# Designing a nanobody against ribosomal protein bL9

The target is large ribosomal subunit protein bL9 from the Patescibacteria group.

Target sequence: MGRKTLGYTYMKVVLLKDVRDMGRAGSVLDVSDGHGLNMLIPRGLAVLATPAAIKRAEGVKQQSDEKRSVEAKLIEERLSALAETRVSILKKANEQGHLYDAVDAKEIAEEAKLPLEAIKLEKPIKELGSFDIPVAYGENFGSITISIEAE

Starting nanobody, numbered sequentially along the chain: QVQLVESGGGSVQAGGSLRLSCAASGNISSFNSVGWFRQAPGKEREGVAALSIRYDVIYYADSVKGRFTVSLDNAKNTVYLQMNSLKPEDTALYYCAATTRSGFGDLIEVERYDYWGQGTQVTVSA

Predicted structure:
């Protein structure tokens, strides 16, 4: 593969689980031999991509795709509900309205009851106010309004 | 602020080869992943191949496995797509894309990518 000409070799693996920044369960990936043999396979995150493993992975990926489709529908419904109400987060702030603890994507996801990966926040929010936060999950795109208010 | 510029497109007969380049204006190693996407007339943009820079992991679409190869040259801030055994079905506008975001999902999912080039046309005649 492309990295072989640079002194590295790749092996093919099938993911058993969703792995952040790599892929979804059932995906077949080219990974470095070291990463595959020393991390992914020993930790139960992947198996060697034999023909049998690839065939089984097709079913796993189909089930994962179906589950993700159901999740996307639920998120669409959640976003519609949130458009009618605001999400309020109470935070301690100084006299200028600056937060002692910034609001990050994790806190927004928890309060809005959305997956963390759907929240497209570039920087943590450090002040009180009303903010429109981009949201994207699968084919669902939009925004939610978050009110950060003083305790 | 980050710019991606594709080059290397053109017309070729079926069975031929082309090598696409994607030059980045910023440090390409700062991205989480970089990938190649394509859009044929009347079709939706689809992922072709992508590289996770953080984990050195490559994902190829089934339609290009064994024919296309992604490589990265950090010194030149350039990602390459070597396309061999080209078929008329490979005719499309090819885009380079990158993302700094971490997340779940396959590396070739369009939704992961925030930075896009203007595209380079590849035309494969029978």
């Amino acid at each position: 593969m492309g990295r072989k000409t640079l002194g590295y070799t790749y092996m093919k693996v099938v993911l058993l689980k969703d792995v952040r920044d790599m892929g979804r369960a059932g995906s077949v990936l080219d990974v470095s031999d070291g990463h595959g043999l020393n991390m992914l396979i020993p930790r139960g995150l992947a198996v060697l991509a034999t023909p049998a493993a690839i065939k089984r992975a097709e079913g796993v990926k189909q089930q994962s795709d179906e589950k993700r489709s159901v999740e996307a529908k639920l998120i669409e419904e959640r976003l519609s509900a949130l458009a009618e109400t605001r999400v309020s987060i109470l935070k301690k702030a100084n006299e200028q309205g600056h937060l002692y603890d910034a609001v990050d994507a994790k806190e927004i996801a928890e309060e809005a009851k959305l997956p963390l990966e759907a929240i497209k926040l570039e920087k943590p929010i450090k002040e009180l106010g009303s903010f429109d936060i981009p949201v994207a999950y699968g084919e669902n795109f939009g925004s939610i309004t978050i009110s950060i208010e003083a305790e | 602020q980050v710019q991606l510029v594709e080059s290397g497109g053109g017309s070729v007969q079926a069975g031929g080869s082309l090598r696409l380049s994607c030059a980045a204006s910023g440090n390409i190693s700062s991205f989480n992943s970089v990938g190649w996407f394509r859009q044929a007339p009347g079709k939706e943009r689809e992922g072709v191949a992508a590289l996770s820079i953080r984990y050195d992991v490559i994902y190829y679409a089934d339609s290009v496995k064994g024919r296309f190869t992604v490589s990265l040259d950090n010194a030149k801030n350039t990602v390459y797509l070597q396309m061999n055994s080209l078929k008329p079905e490979d005719t499309a506008l090819y885009y380079c894309a990158a993302t700094t975001r971490s997340g779940f999902g396959d590396l070739i999912e369009v939704e992961r990518y925030d930075y896009w080039g203007q595209g380079t046309q590849v035309t494969v005649s029978a």

All structures and binding effects described here are computed predictions, not measurements.

## The CDR2 and CDR3 loops

Trial 1. What do Asp56Gly and Arg101Ser do to the binder's affinity for the target?

Result: They lower the predicted affinity. In the starting binder, Asp56 in CDR2 rests against target Tyr10 and hydrogen-bonds to it, while Arg101 in CDR3 only grazes target Asp21. Glycine has no side chain to offer Tyr10, a plausible cost, but the variant cannot be placed reliably and neither change is tested alone. The starting design remains the parent sequence.

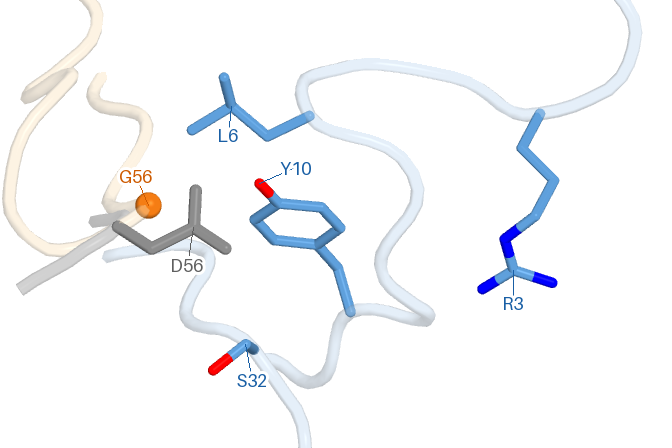
Asp56Gly beside target Arg3, Leu6 and Tyr10, with the old side chain gray, the new one orange and target residues blue. These views use one predicted model apiece and draw its polar contacts as dashes; the text counts only contacts that most of the models share.

Trial 2. Are Ser52His and Leu107His likely to make the binder stickier toward the target?

Result: No, it is predicted to be far less sticky. Ser52 in CDR2 sits at the edge of target Asp21, and Leu107 in CDR3 lies against target Met22. No dependable binding arrangement emerges with the histidines. Their polar rings may fit poorly here, especially against the oily methionine, and both changes are dropped.

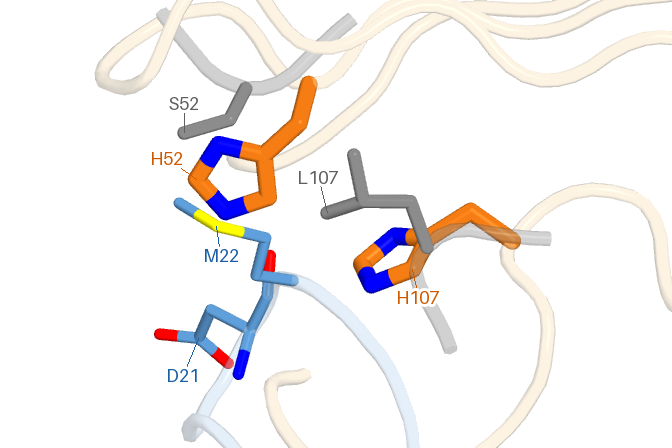
Leu107His and Ser52His with target Asp21 and Met22.

Trial 3. How do Phe104Leu and Gly105Gln, both in CDR3, affect affinity?

Result: They lower the computed affinity. Binder Phe104 covers target Asp18, Val19 and Arg20, and Gly105 skims target Met22, Gly23 and Arg24. Glutamine might crowd the loop, but the variant's position is too uncertain to show a cause. The parent sequence stays.

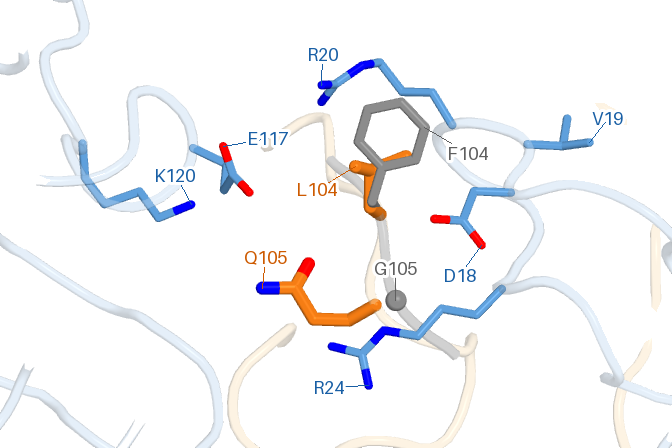
Phe104Leu and Gly105Gln near target Asp18, Val19, Arg20 and Arg24.

Trial 4. Is the variant with Ser52Asn and Arg101Leu predicted to bind more strongly?

Result: Yes, it is predicted to bind more strongly. Both old residues make only glancing contact with target Asp21. Asn52 now presses against it and hydrogen-bonds to its backbone, although binder Asn32 stops packing there. Leu101 settles against target Lys120 and Glu122, whose carbon stems can accommodate a nonpolar neighbor. Either change could supply the gain, and both enter the parent sequence.

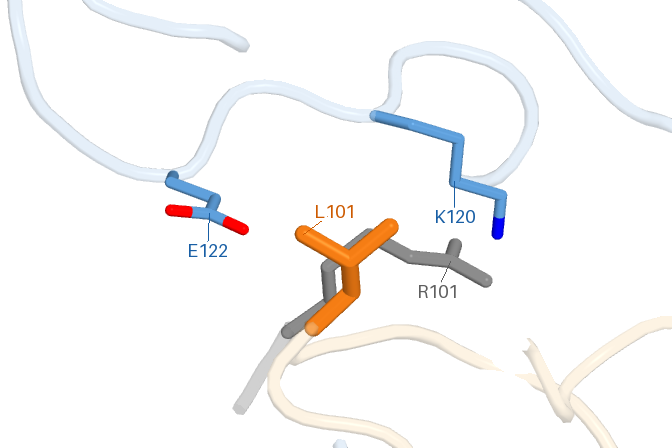
Arg101Leu with target Lys120 and Glu122.

## The middle of CDR3 and its neighboring loops

Trial 5. What would you expect Phe104Gly to do to the strength of binding, if anything?

Result: It is expected to strengthen binding greatly. The ring's packing against target Asp18, Val19, Arg20 and Leu116 gives way to a hydrogen bond between the backbones of Gly104 and target Glu117. Binder Ser102 gains backbone hydrogen bonds to target Arg20 and Leu121, and binder Tyr59 bonds to target Ser27. A small, flexible residue probably lets the main chain approach more closely than phenylalanine or leucine would. Gly104 is carried forward.

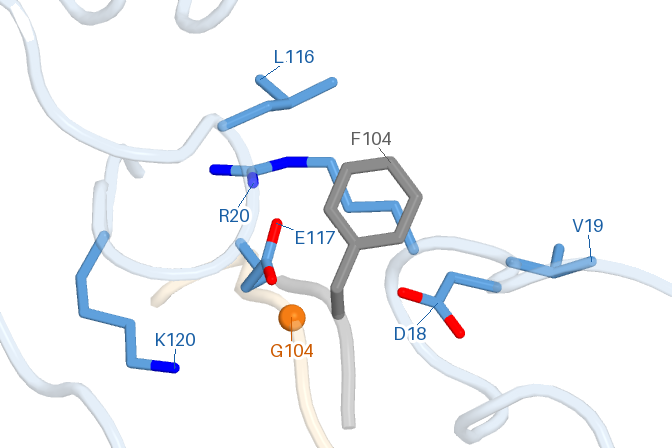
Phe104Gly among target Asp18, Val19, Arg20, Leu116 and Glu117.

Trial 6. What do Tyr59Thr and Gly105Leu do to the binder's affinity?

Result: They sharply lower the modelled affinity. Tyr59 in CDR2 hydrogen-bonds to target Ser27 and Lys61 and leans on Leu29, whereas the shorter threonine scarcely reaches the surface. Leu105 gains packing against target Asp18, Val19, Arg20 and Arg24, but the binder shifts and its Ser102 loses the bonds to Arg20. The new packing seems a poor exchange, and the parent sequence is unchanged.

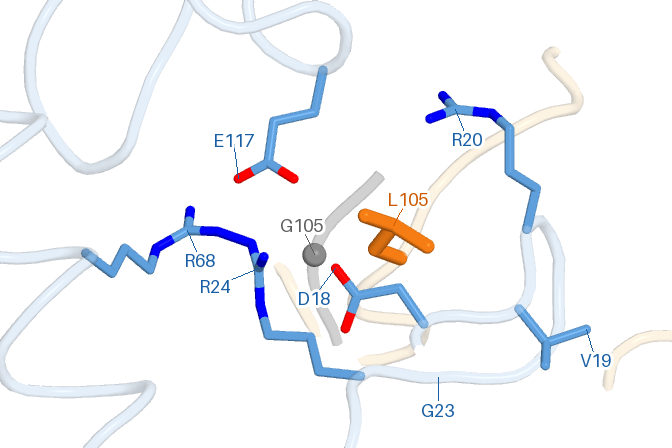
Gly105Leu with target Asp18, Val19, Arg20 and Arg24.

Trial 7. Are Ser102Thr and Gly103Arg likely to make the binder stickier?

Result: No, the prediction is for a much less sticky binder. Thr102 keeps its backbone bond to target Arg20 but loses serine's side-chain bonds to Arg20 and Asp21 and the backbone pairing with Leu121. Arg103 adds a bond to the backbone of target Glu117, yet brings positive charge close to target Lys120. Binder Leu101 also loses packing. Lost bonds and repulsion may both contribute, and neither change is kept.

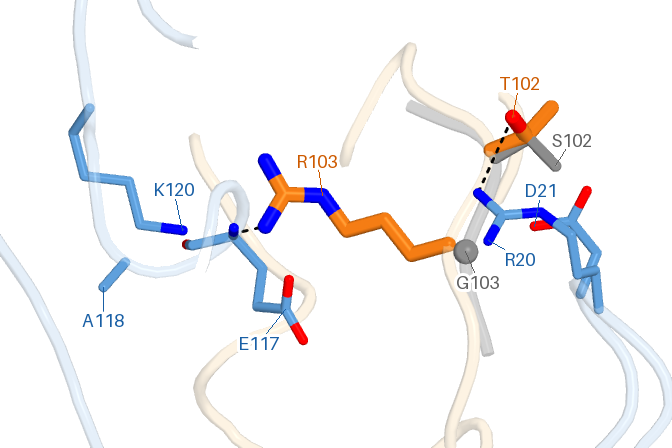
Gly103Arg and Ser102Thr near target Arg20, Asp21, Glu117 and Lys120, with the old binder laid onto the new pose.

Trial 8. Is the variant with Asn32Arg and Asp106Leu predicted to bind more strongly?

Result: No, its predicted binding is far weaker. In CDR1, Arg32 replaces a hydrogen bond to target Asp21 with a salt bridge. In CDR3, however, leucine gives up Asp106's salt bridges to target Arg24 and Lys61 and its hydrogen bonds to Ser27 and the Arg24 backbone. Binder Tyr59 loses its bonds to the same patch. Stripping this polar network is the likelier cause, and the pair is discarded.

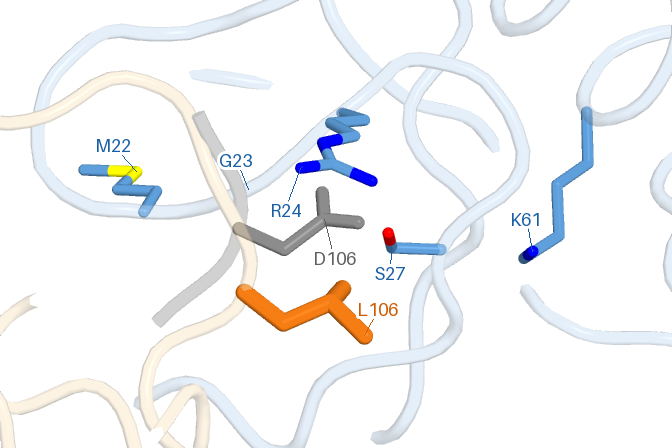
Asp106Leu facing target Arg24, Ser27 and Lys61.

## CDR2 along the target strand

Trial 9. What would you expect Ile58Ser to do to the strength of binding?

Result: It is expected to weaken binding greatly. Binder Ile58 rests on target Tyr10 and pairs its backbone with that of target Asp30. Serine could in principle make the same backbone bond, yet the variant has no convincing placement. Isoleucine's branched, nonpolar side chain may both supply packing and favor the extended shape needed for pairing. Ile58 stays.

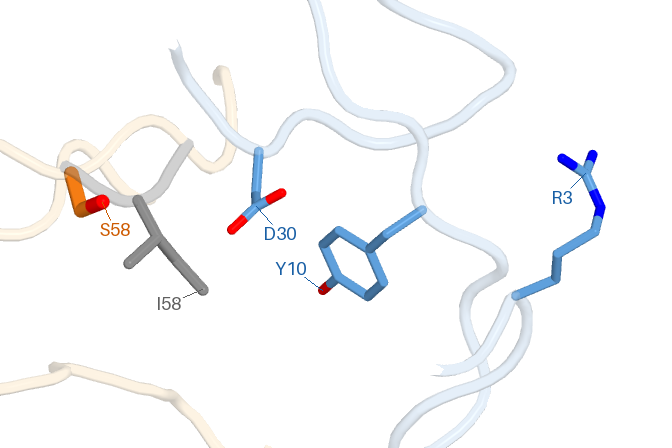
Ile58Ser with target Arg3, Tyr10 and Asp30.

Trial 10. What do Val57Pro and Ile58Tyr do to the binder's affinity?

Result: They lower the predicted affinity by a wide margin. Binder Val57 nestles against target Met22, Leu29 and Val31, next to the backbone pairing made by Ile58. Proline could distort this stretch, and tyrosine may be too bulky. With no trustworthy structure for the variant, both ideas remain inferences. The parent sequence is retained.

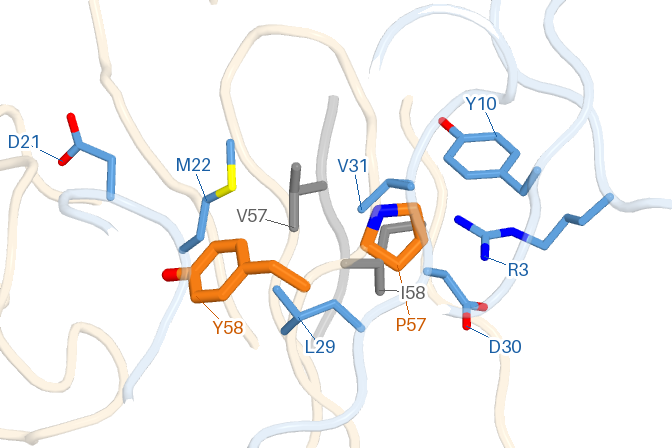
Val57Pro and Ile58Tyr near target Tyr10, Met22, Leu29, Asp30 and Val31, with the variant laid onto the earlier design's pose.

## CDR3 and the charged surface around it

Trial 11. Are Gly103Ser and Glu111Gly likely to make the binder stickier?

Result: Yes, it is predicted to be stickier. Ser103 preserves the backbone bonds to target Asp21 and adds packing against target Lys120. Glu111 only brushes a stretch that includes the like-charged target Glu139, whereas Gly111 bonds to Lys120 through its backbone. Engaging this lysine may outweigh losses elsewhere, including the bond from binder Tyr59 to target Ser27. The two changes cannot be credited separately, and both join the parent sequence.

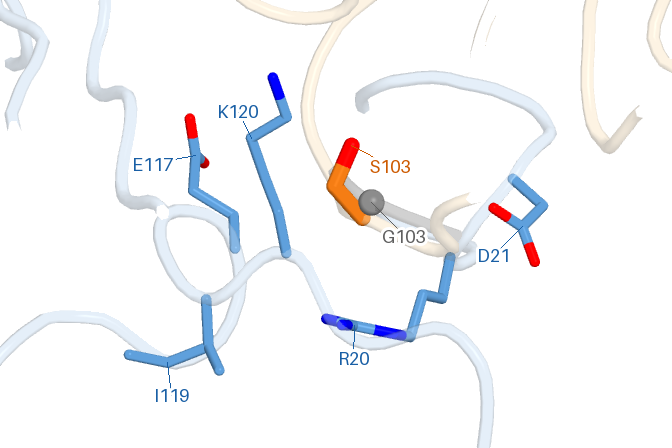
Gly103Ser with target Arg20, Asp21 and Lys120.

Trial 12. How do Tyr55Trp and Ser103Met affect affinity?

Result: They leave the computed affinity about the same. In CDR2, Trp55 keeps contact with target Met22 and His35 while trading Asp21 for Met39. Met103 repeats serine's contacts with target Asp21 and Lys120, suggesting that this position has room for a longer uncharged side chain. The parent sequence keeps Tyr55 and Ser103.

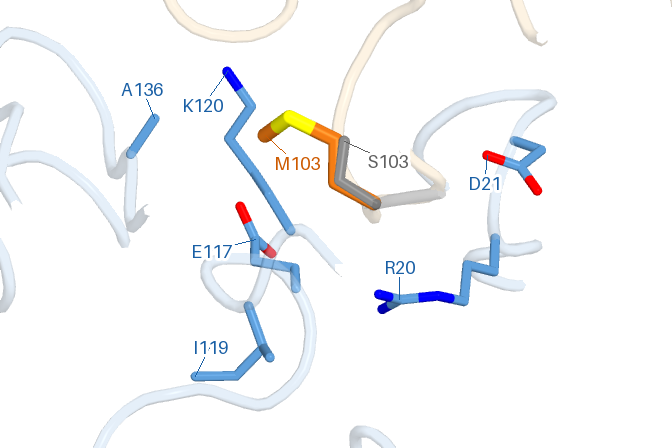
Ser103Met with target Arg20, Asp21 and Lys120.

Trial 13. Is the variant with Asp106Gln and Glu109Gln predicted to bind more strongly?

Result: No, it is predicted to bind far more weakly. Binder Asp106 forms salt bridges with target Arg24 and Lys61, and Glu109 forms one with target Arg68, though it also lies near the acidic target Glu117. Glutamine can hydrogen-bond but carries no charge. The variant cannot be positioned with confidence, so the missing salt bridges are only a likely explanation. Neither change is adopted.

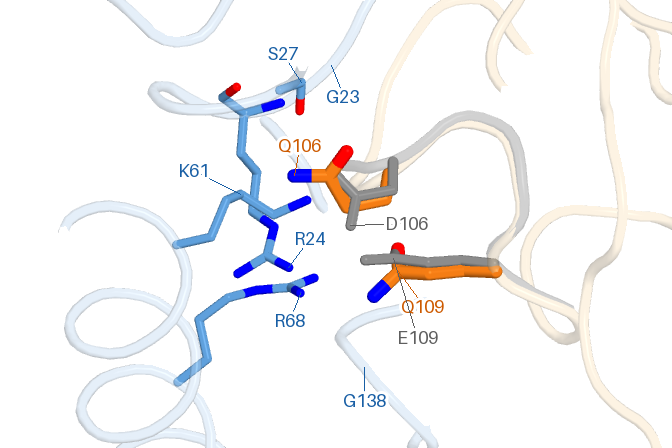
Asp106Gln and Glu109Gln near target Arg24, Ser27, Lys61 and Arg68, with the variant laid onto the earlier design's pose.

Trial 14. What would you expect Asp106Trp and Glu109Ser to do to the strength of binding?

Result: They are expected to weaken it severely. Both acids lose their salt bridges, and the binder adopts a different pose. Trp106 lies against another patch, including target Ile75, Leu79 and Phe141, while Ser109 just reaches target Glu76. Broad packing by the large ring apparently does not make up for the earlier arrangement. The parent sequence stands.

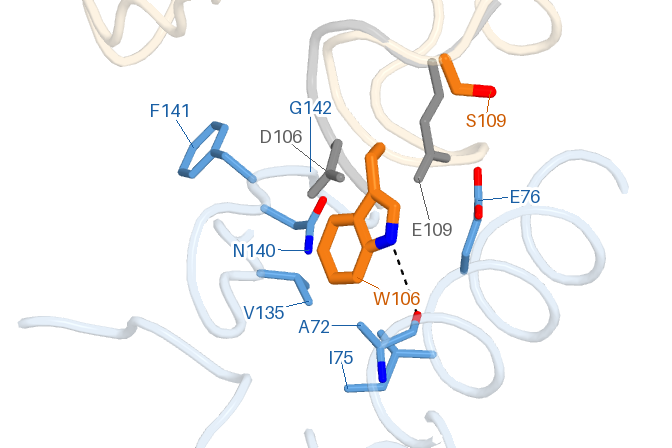
Asp106Trp and Glu109Ser near target Ala72, Ile75, Glu76 and Phe141, with the old binder laid onto the new pose.

Trial 15. What do Ser103Glu and Asp106Tyr do to the binder's affinity?

Result: They greatly lower the modelled affinity. Glu103 loses the backbone bonds to target Asp21, perhaps because the two acids repel, and binder Asn32, Asn52 and Tyr55 lose contacts there too. Tyr106 spreads over target residues including Arg20 and Arg24 and hydrogen-bonds to Glu117, but makes no salt bridge. With two polar sites disturbed, the cost may be shared. Both changes are dropped.

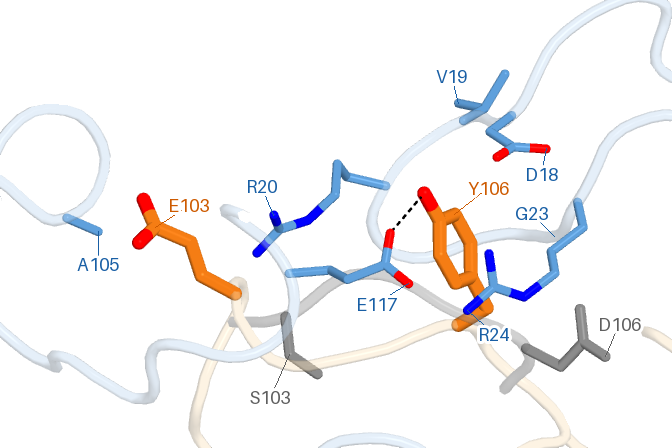
Asp106Tyr and Ser103Glu with target Asp18, Arg20, Arg24 and Glu117.

Trial 16. Is Leu107Phe likely to make the binder stickier?

Result: No, it is predicted to be much less sticky. Binder Leu107 sits against target Met22, and the phenylalanine variant finds no reliable pose despite also being nonpolar. Together with the histidine in trial 2, this suggests that a flat, rigid ring fits less well than leucine. Leu107 stays.

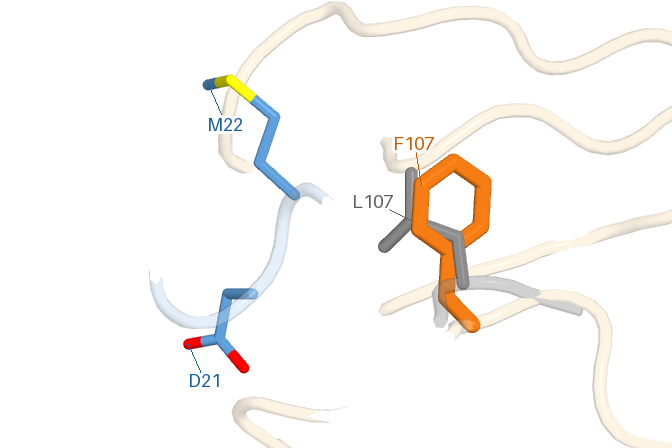
Leu107Phe beside target Asp21 and Met22.

Trial 17. How does Asp106Tyr on its own affect affinity?

Result: It sharply lowers the predicted affinity. Tyr106 lies against target Gly23, Arg24 and Arg68 but forfeits aspartate's salt bridges and hydrogen bonds. This change is therefore enough for a large loss without Ser103Glu. Every replacement tried at binder position 106 removes the negative charge, which probably matters more than added packing. The change is not kept.

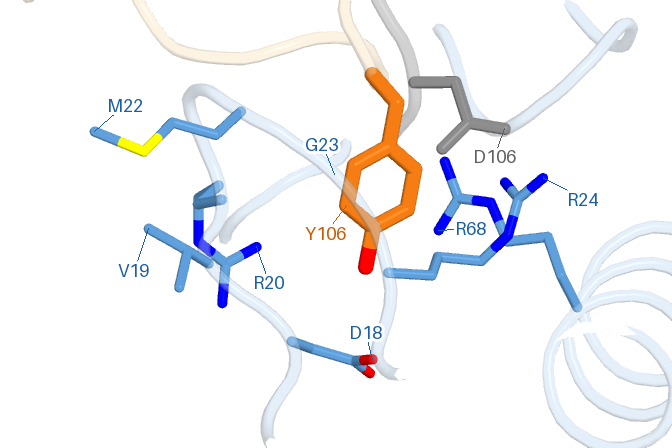
Asp106Tyr with target Gly23, Arg24 and Arg68.

## The whole interface

The best design is the parent sequence from trial 11, which is predicted to bind far more strongly than the start. It carries Ser52Asn, Arg101Leu, Gly103Ser, Phe104Gly and Glu111Gly.

Final sequence: QVQLVESGGGSVQAGGSLRLSCAASGNISSFNSVGWFRQAPGKEREGVAALNIRYDVIYYADSVKGRFTVSLDNAKNTVYLQMNSLKPEDTALYYCAATTLSSGGDLIEVGRYDYWGQGTQVTVSA

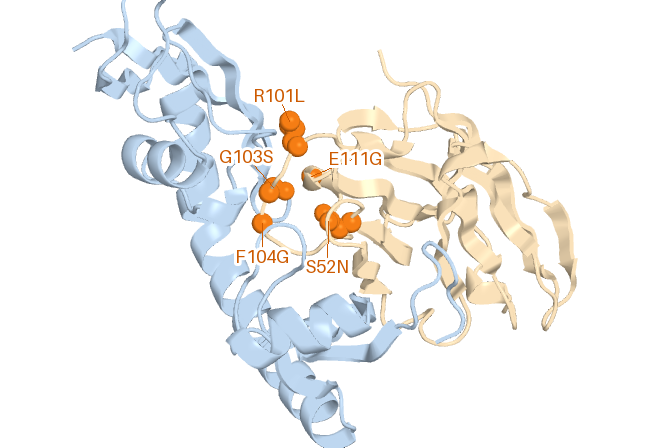
The final complex, with the target pale blue, the binder pale orange and side chains that differ from the start as orange spheres.

What does this target want from a binder?

The predictions favor polar partners around target Asp21: hydrogen bonds from binder Asn32, Asn52, Ser102 and the backbone at 103, plus a salt bridge from Arg112. They strongly favor aspartate at binder position 106, facing target Arg24, Ser27 and Lys61. Binder Glu109 pairs with target Arg68, and binder Asp56 with target Arg3 and Tyr10, although neither is tested alone.

For packing, they favor branched nonpolar side chains. Binder Val57 and Leu107 meet target Met22, while Ile58 pairs its backbone with target Asp30. Nearby, binder Tyr59 offers a ring to target Leu29 and a hydrogen bond to Lys61.

Along target Glu117 to Glu122, they favor a CDR3 that bonds through its backbone, most clearly with glycine at 104. Leucine at 101, an uncharged residue at 103 and glycine at 111 have support only from paired changes.

The predictions disfavor removing the charge at binder position 106, placing a ring at 107 or shrinking Ile58 to serine. Less directly, they also argue against charge at 103 and bulk at 105. Throughout, they favor keeping the network of salt bridges and backbone bonds over trading it for a larger side chain's extra packing.